Side-chain replacements in a nanobody against NrdI

A protein surface that mixes oily rings, charged side chains and exposed backbone poses a chemical problem: a binder has to cover the nonpolar parts while replacing the water it strips from the polar ones. The site considered here was such a surface, on the Bacteroidota flavoprotein NrdI, an assembly factor for class Ib ribonucleoside-diphosphate reductase. All structures and effects below came from computer prediction, and none was measured.

Target sequence: MQNWIYYDSKTGNVDRFVHKLEAKTGWTIRRINEDLAISEPGHLITFTTGKGEVPIVTDRFMQQNHAFIRTVSASGNKNWGQNYGRAADRVAALYKLPLLFKFELSGSMLDVQQYIDKIIEYHEYYEHQESNDYQKMDIA

Starting nanobody: QVQLQESGGGLVQAGGSLRLSCVASGRTSGIYPMVWFRQAPGKERKFVAAIKDDLTSYAESVKGRFTISRDNAKNTVHLQMNSLKPEDTAVYYCHSTLRYTFRQYWGKGTQVTVSS

Predicted complex (target, then binder):
């Protein structure tokens, strides 16, 4: 399955994570900016500031594009305690989206594989549910 | 299958108003969100407005002039277009995807022409 991965990165952590992800999957990665308007549905990976805030570029991007985003994930630093990956929690709550995954810094290859597995599970589980709903409507 | 059908286009003078409608039919339980795009002659399709549940978003060029709304009882989305400008002239398309599989559906479009 082809996936669009939209991402924000400040210090290169998320950038390194998504390039490992791209190498392993061939999925399309797209670094966001404040003016980017998208039309392809996809998934967001962002980062969290030490204060648990949503990055400004992510915030602007989501205000315009939230209708196309299906899941939210974030990089963080566990030294920040309650603020670890909190940007993903805030975005997910604001736009009523599933929080999918949190990882430290640029992520290990295990983190990359776990993210891949969660994306595949998201699509396969819900693809089954949508087919069942479609099939039931046709029969009735 | 989901089918999307737009209506409400036409010719209007600058400063005027139009109300577009998009009716969704077929298996609509999984569609999410509902989006308006527009395409001017010789240009790429551009985002206009979207509604997802009670959340809305707008392209900067239409904020304050266009309002998107949904009537879930009729599976219909509306685009109220006020203070129309010649630059708003385009074919307006209704678009949606299935919530989880990202399968996309497009309407056939409705022409809006704004004369000066």
């Amino acid at each position: 399955m082809q996936n669009w991965i939209y991402y924000d990165s400040k210090t290169g952590n998320v950038d390194r994570f998504v390039h490992k992800l791209e190498a392993k999957t061939g999925w399309t990665i797209r670094r966001i900016n404040e003016d980017l308007a998208i039309s392809e549905p996809g998934h967001l990976i962002t980062f969290t500031t030490g204060k648990g805030e949503v990055p400004i570029v992510t915030d602007r991007f989501m205000q315009q594009n939230h209708a196309f985003i299906r899941t939210v994930s974030a990089s963080g630093n566990k030294n920040w305690g309650q603020n670890y990956g909190r940007a993903a929690d805030r975005v997910a709550a604001l736009y009523k989206l599933p929080l999918l995954f949190k990882f430290e810094l640029s992520g290990s290859m295990l983190d990359v594989q776990q993210y891949i597995d969660k994306i595949i599970e998201y699509h396969e589980y819900y693809e089954h549910q949508e087919s069942n709903d479609y099939q039931k409507m046709d029969i009735a | 299958q989901v089918q999307l059908q737009e209506s409400g286009g036409g010719l209007v003078q600058a400063g005027g108003s139009l109300r577009l409608s998009c009716v969704a039919s077929g298996r609509t339980s999984g569609i999410y969100p509902m989006v308006w795009f527009r395409q001017a002659p010789g240009k790429e399709r551009k985002f206009v407005a979207a509604i997802k549940d009670d959340l809305t978003s707008y392209a900067e060029s239409v904020k304050g002039r266009f309002t998107i709304s949904r009537d879930n009882a009729k599976n219909t989305v509306h685009l109220q277009m006020n203070s129309l400008k010649p630059e708003d002239t385009a074919v307006y398309y209704c678009h949606s995807t299935l919530r989880y599989t990202f399968r996309q559906y497009w309407g056939k479009g409705t022409q809006v022409t704004v004369s000066s």

Residues are numbered sequentially along each chain, not by an antibody scheme. Each round made one replacement in the nanobody and compared the result with the current lead. The first lead was the starting design, which the model could not place reliably on the target.

Round 1. F102N, in CDR3, gave a predicted loss. Neither version had a dependable binding mode, so contacts could not explain it. Exchanging an aromatic ring for a small polar amide may have removed useful nonpolar surface.

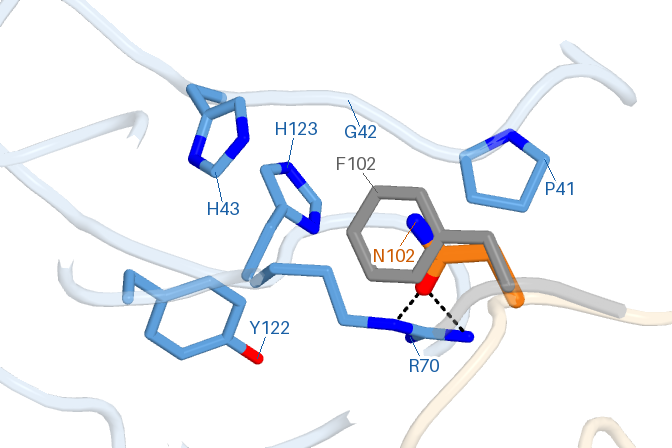
F102N near target P41, H43, R70 and H123, with the old side chain in gray, the new one in orange and target residues in blue. Only one of the repeated predictions is pictured each time, with dashes for its possible hydrogen bonds; the text follows the consensus of the predictions, so the two can differ.

Round 2. L55T, in CDR2, led to a predicted loss. Threonine is shorter and more polar than leucine, but with the placement still uncertain, no particular contact could be blamed.

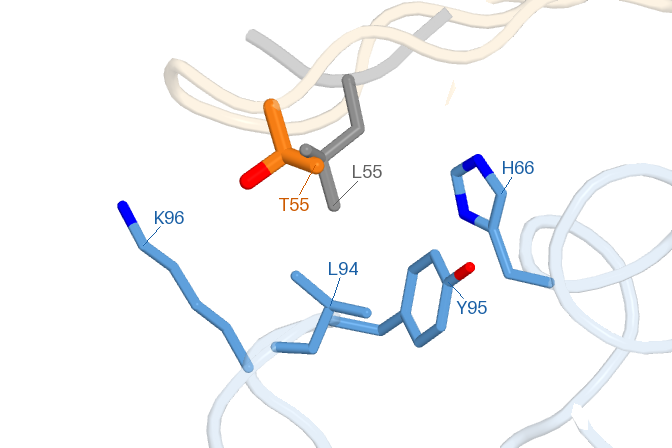
L55T beside target H66, L94, Y95 and K96.

Round 3. Y100W, in CDR3, left the prediction essentially unchanged. The larger ring system did not settle the nanobody onto the target, and tyrosine stayed.

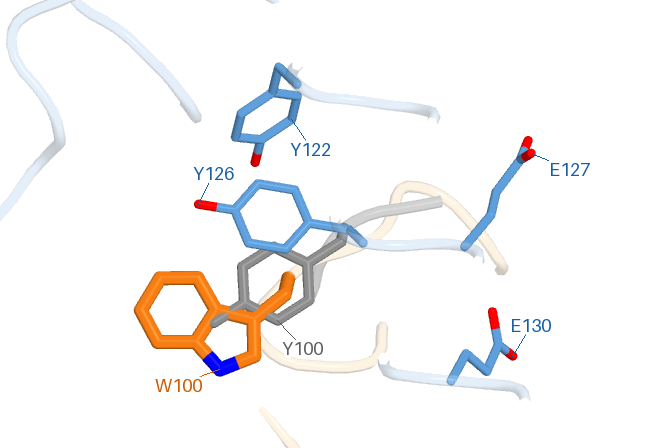
Y100W with target Y122, Y126, E127 and E130.

Round 4. Q104H, in CDR3, made no appreciable predicted difference. The variant did adopt a defined position, with histidine hydrogen-bonding to target E40 and the backbone of S39 while resting against E40 and P41. These plausible contacts brought no clear advantage, so the starting design remained the lead.

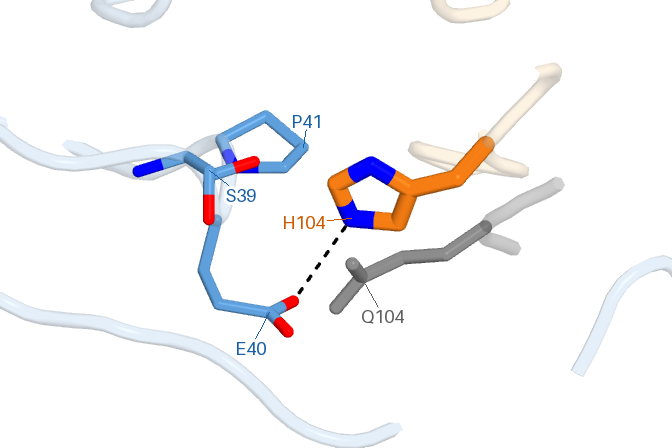
Q104H next to target S39, E40 and P41.

Round 5. F102Q, in CDR3, produced a predicted loss. Again there was no trustworthy arrangement to inspect. Glutamine reaches farther than asparagine, so the shared outcome suggested that polarity or the missing ring mattered more than length.

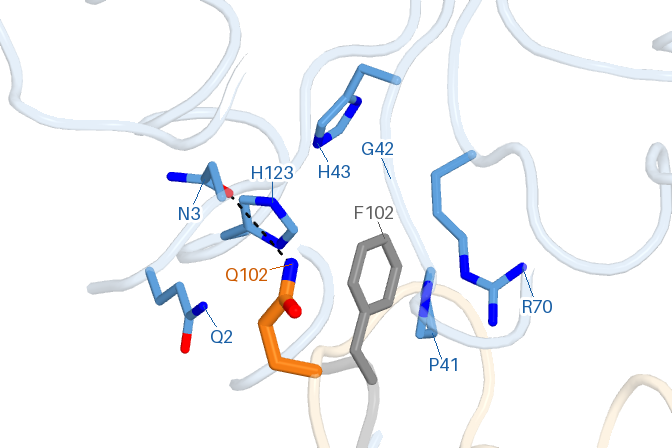
F102Q among target P41, G42, H43, R70 and H123.

Round 6. For R27I, in CDR1, the result was a predicted loss. A long, positively charged side chain became a branched hydrocarbon. The lost charge was a possible cause, although neither design was placed well enough to show a partner.

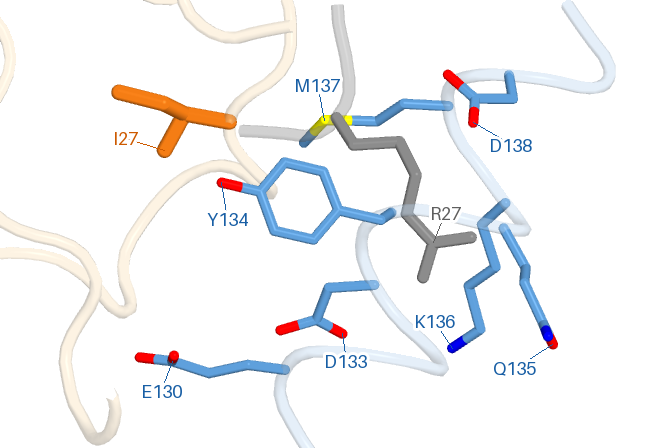
R27I near target E130, D133 and Y134.

Round 7. K52R, in CDR2, brought a predicted gain and became the current lead. The previously unsettled nanobody now had a defined position, with arginine hydrogen-bonding to the backbone of target H66 and Y95 and lying against L97. Both residues are positive, but arginine's flat guanidinium group spreads its donors more widely, which probably let it bridge separate backbone carbonyls.

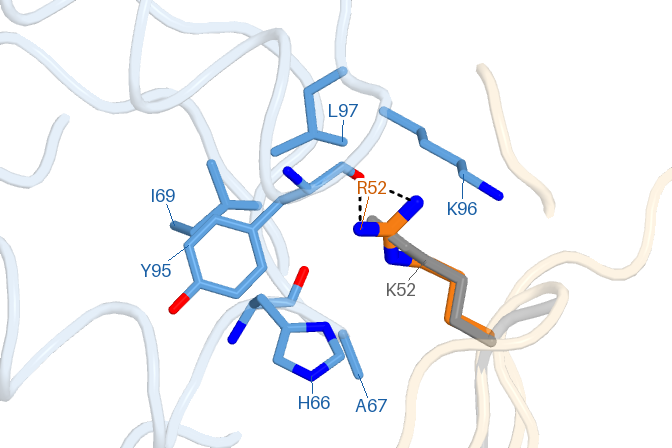
K52R with target H66, A67, Y95, K96 and L97.

Round 8. T101P, in CDR3, resulted in a predicted loss. Threonine had leaned on target Y126, whereas proline made no lasting contact. Binder Y100 gained packing against target H123, but this did not compensate. Proline's rigid ring may have bent the loop unfavorably.

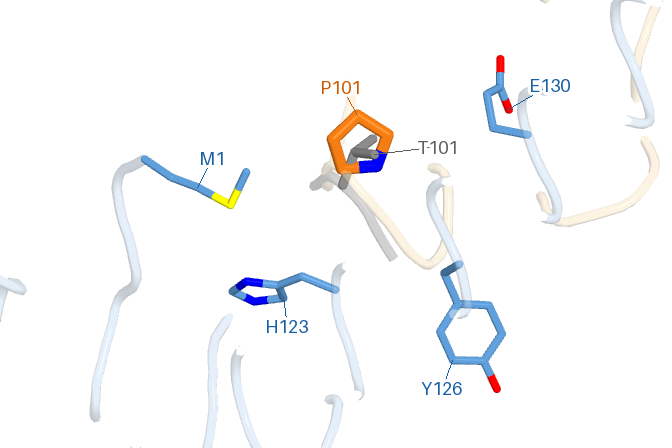
T101P near target H123, Y126 and E130.

Round 9. L98G, in CDR3, yielded a predicted gain and was carried forward alongside K52R. Leucine's packing against target Y126 disappeared, and the glycine backbone hydrogen-bonded to target R70. Removing the side chain probably gave the loop room or flexibility to reach that arginine, showing how a hydrophobic contact can be worth giving up.

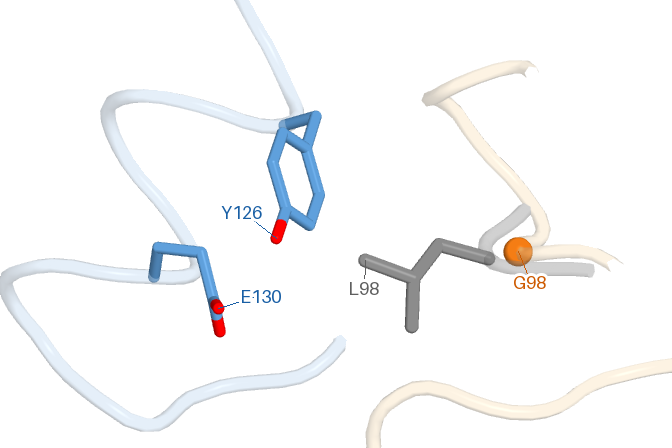
L98G with target Y126 and E130.

Round 10. Q104F, in CDR3, came out as a predicted loss. In the current lead, glutamine hydrogen-bonded to target E40. Phenylalanine only lay against target P41, and binder F102 lost its contact with target H43. Since histidine had been tolerated earlier, the likely problem was the absence of a hydrogen-bond donor rather than the presence of a ring.

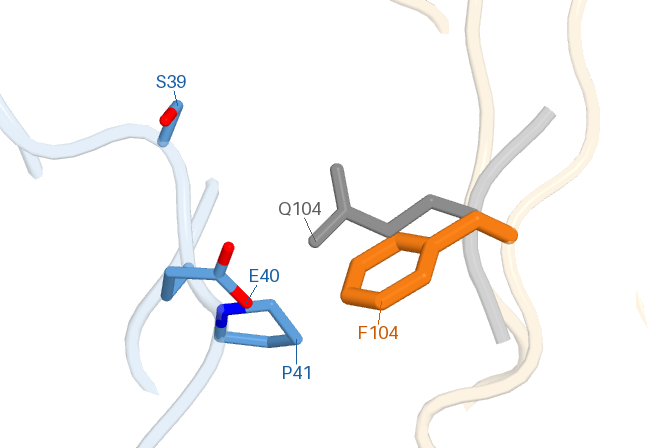
Q104F beside target S39, E40 and P41.

Round 11. With D54G, in CDR2, came a predicted gain, and this design took over as the current lead. Neither aspartate nor glycine held a steady contact with the target, but neighboring binder D53 gained a hydrogen bond from its backbone to target K96. The benefit appeared indirect, perhaps because glycine allowed a turn geometry that aspartate disfavored.

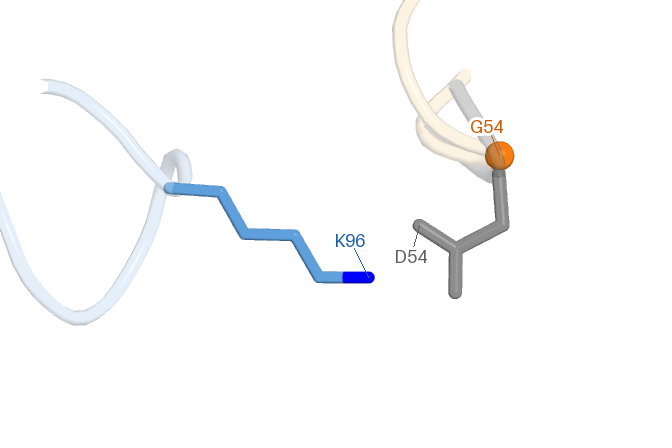
D54G near target K96.

Round 12. P33I, in CDR1, caused a large predicted loss. Isoleucine touched target A67 just as proline had, but binder R52 lost its hydrogen bond to the backbone of target H66. Proline's compact shape or backbone restraint may have kept the adjacent arginine aligned.

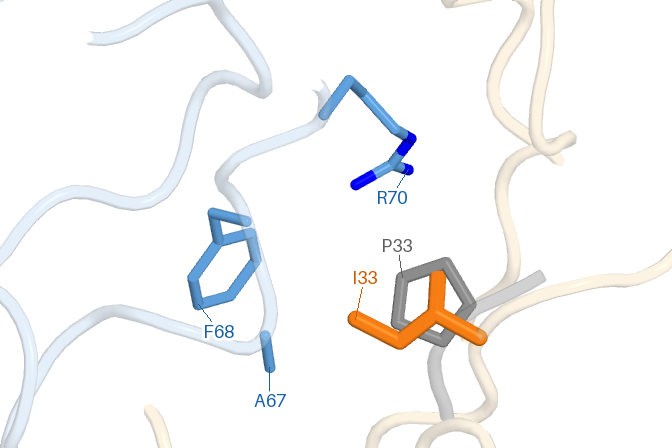
P33I with target A67, F68 and R70.

Round 13. G98K, in CDR3, was followed by a large predicted loss. Lysine lay against target E130, but the backbone bond to target R70 was gone. Binder R99 and T56 also lost their backbone bonds to target Y122 and H66, respectively, and binder R52 slipped off target A67. As with leucine, a sizable side chain here seemed to obstruct a close fit, even with an opposite charge nearby.

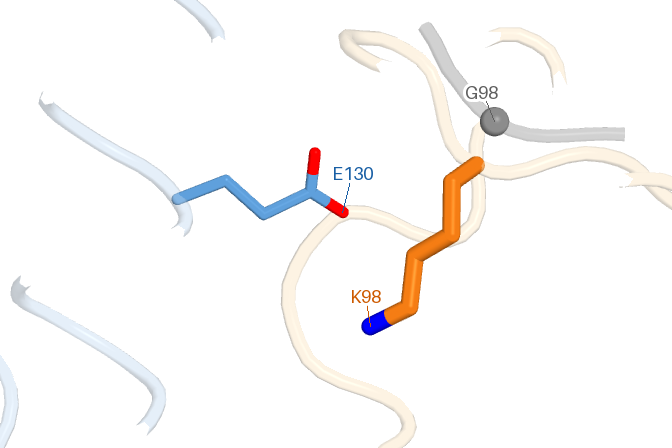
G98K next to target E130.

Round 14. R52S, in CDR2, gave a large predicted loss. Serine kept contact with target A67 but lost the bonds to the H66 and Y95 backbone and the packing on L97, while binder L55 left target K96. New contacts from binder R27 to the target E130 backbone and binder P33 to target R70 did not make up for this. Serine was presumably too short to span the site.

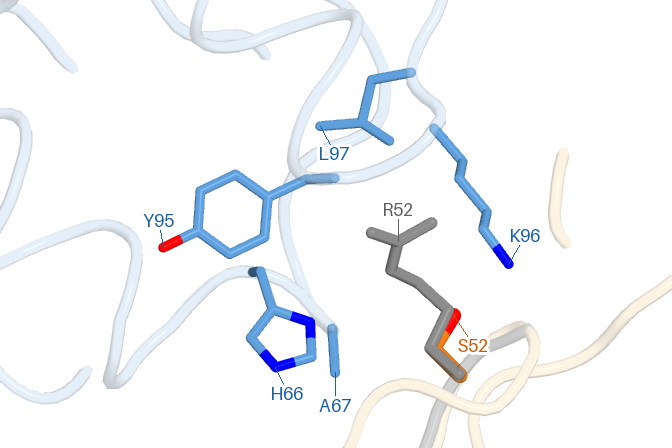
R52S with target H66, A67, Y95, K96 and L97.

Round 15. Y32G, in CDR1, led to a large predicted loss. Tyrosine had packed against target R70, and glycine offered nothing in its place. Binder R99 lost its backbone bonds to target R70 and Y122, and binder R52 its bond to target H66. The ring probably braced the target arginine and the surrounding loops.

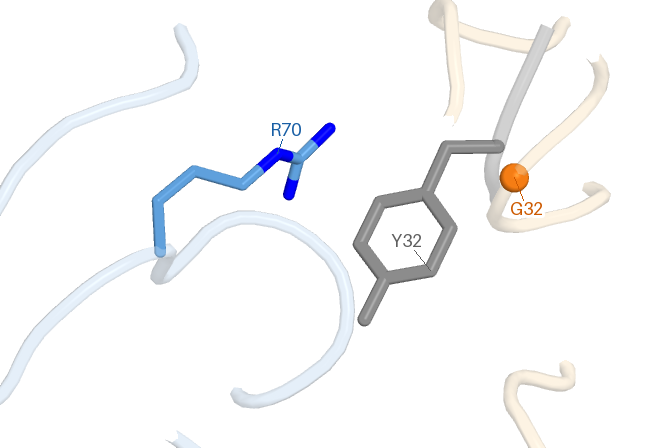
Y32G beside target R70.

Round 16. L55F, in CDR2, produced a predicted loss. Phenylalanine preserved leucine's packing on target Y95 and K96 and extended it to L94, but the backbone bond from binder D53 to target K96 disappeared. The extra bulk may have displaced the loop. Together with the threonine result, this pointed to a preference for a medium-sized hydrophobic residue.

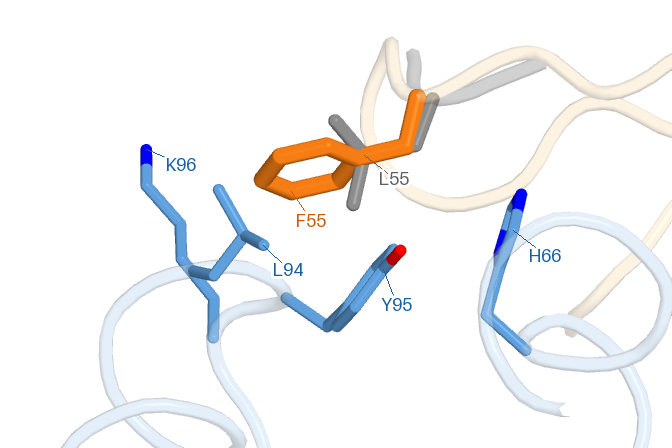
L55F near target H66, L94, Y95 and K96.

Round 17. F102M, in CDR3, was about neutral in the prediction and was not adopted. Methionine retained contact with target P41, R70 and H123 while giving up phenylalanine's contacts with G42 and H43. Set against the earlier amide replacements, this suggested that nonpolar bulk mattered more than aromaticity.

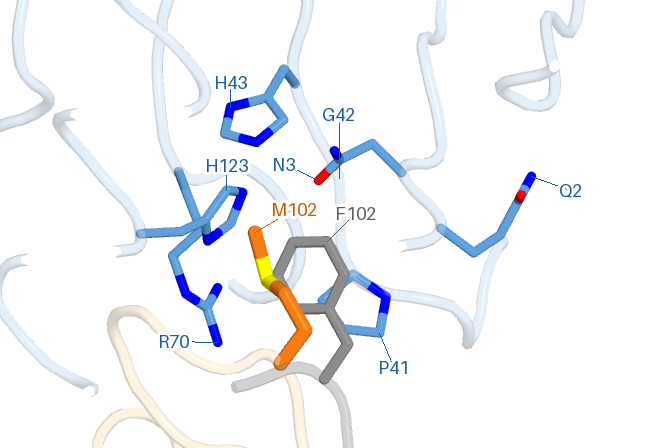
F102M among target P41, G42, H43, R70 and H123.

The best design was the lead from round 11, carrying K52R+L98G+D54G. It showed a large predicted gain over the start and a confidently modelled interface.

Final nanobody: QVQLQESGGGLVQAGGSLRLSCVASGRTSGIYPMVWFRQAPGKERKFVAAIRDGLTSYAESVKGRFTISRDNAKNTVHLQMNSLKPEDTAVYYCHSTGRYTFRQYWGKGTQVTVSS

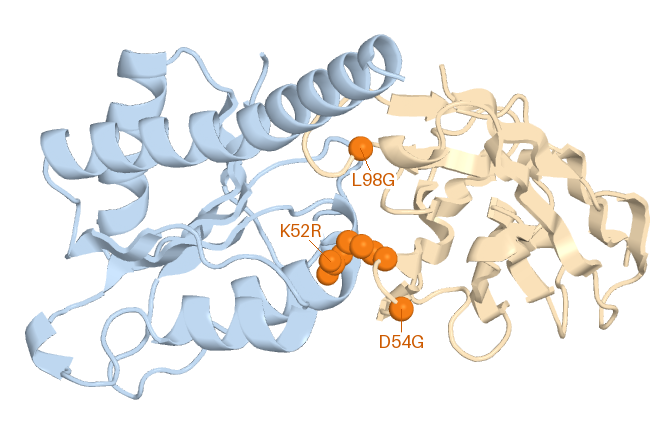
The whole final complex, with the target in pale blue, the binder in pale orange and side chains that differ from the start as orange spheres.

For this target, the predictions favored hydrogen bonds involving backbone, supported by well-fitted packing. In CDR2, they favored arginine at binder position 52 to reach the backbone of target H66 and Y95, glycine at 54, and leucine at 55 against target Y95 and K96. Around target R70, they favored glycine at binder position 98, tyrosine at 32 and a sizable nonpolar residue at 102, with proline at 33 over target A67.

The predictions also favored keeping binder T101 against target Y126, a hydrogen-bond donor at 104 for target E40, and R27, which formed a salt bridge with target E130 in the final model. Binder V35, F37 and F47 covered target F68, although their importance went untested. The replacements to avoid, by these predictions, were bulk at 98, truncation at 32 or 52, isoleucine at 33, proline at 101, polar amides at 102 and phenylalanine at 55 or 104.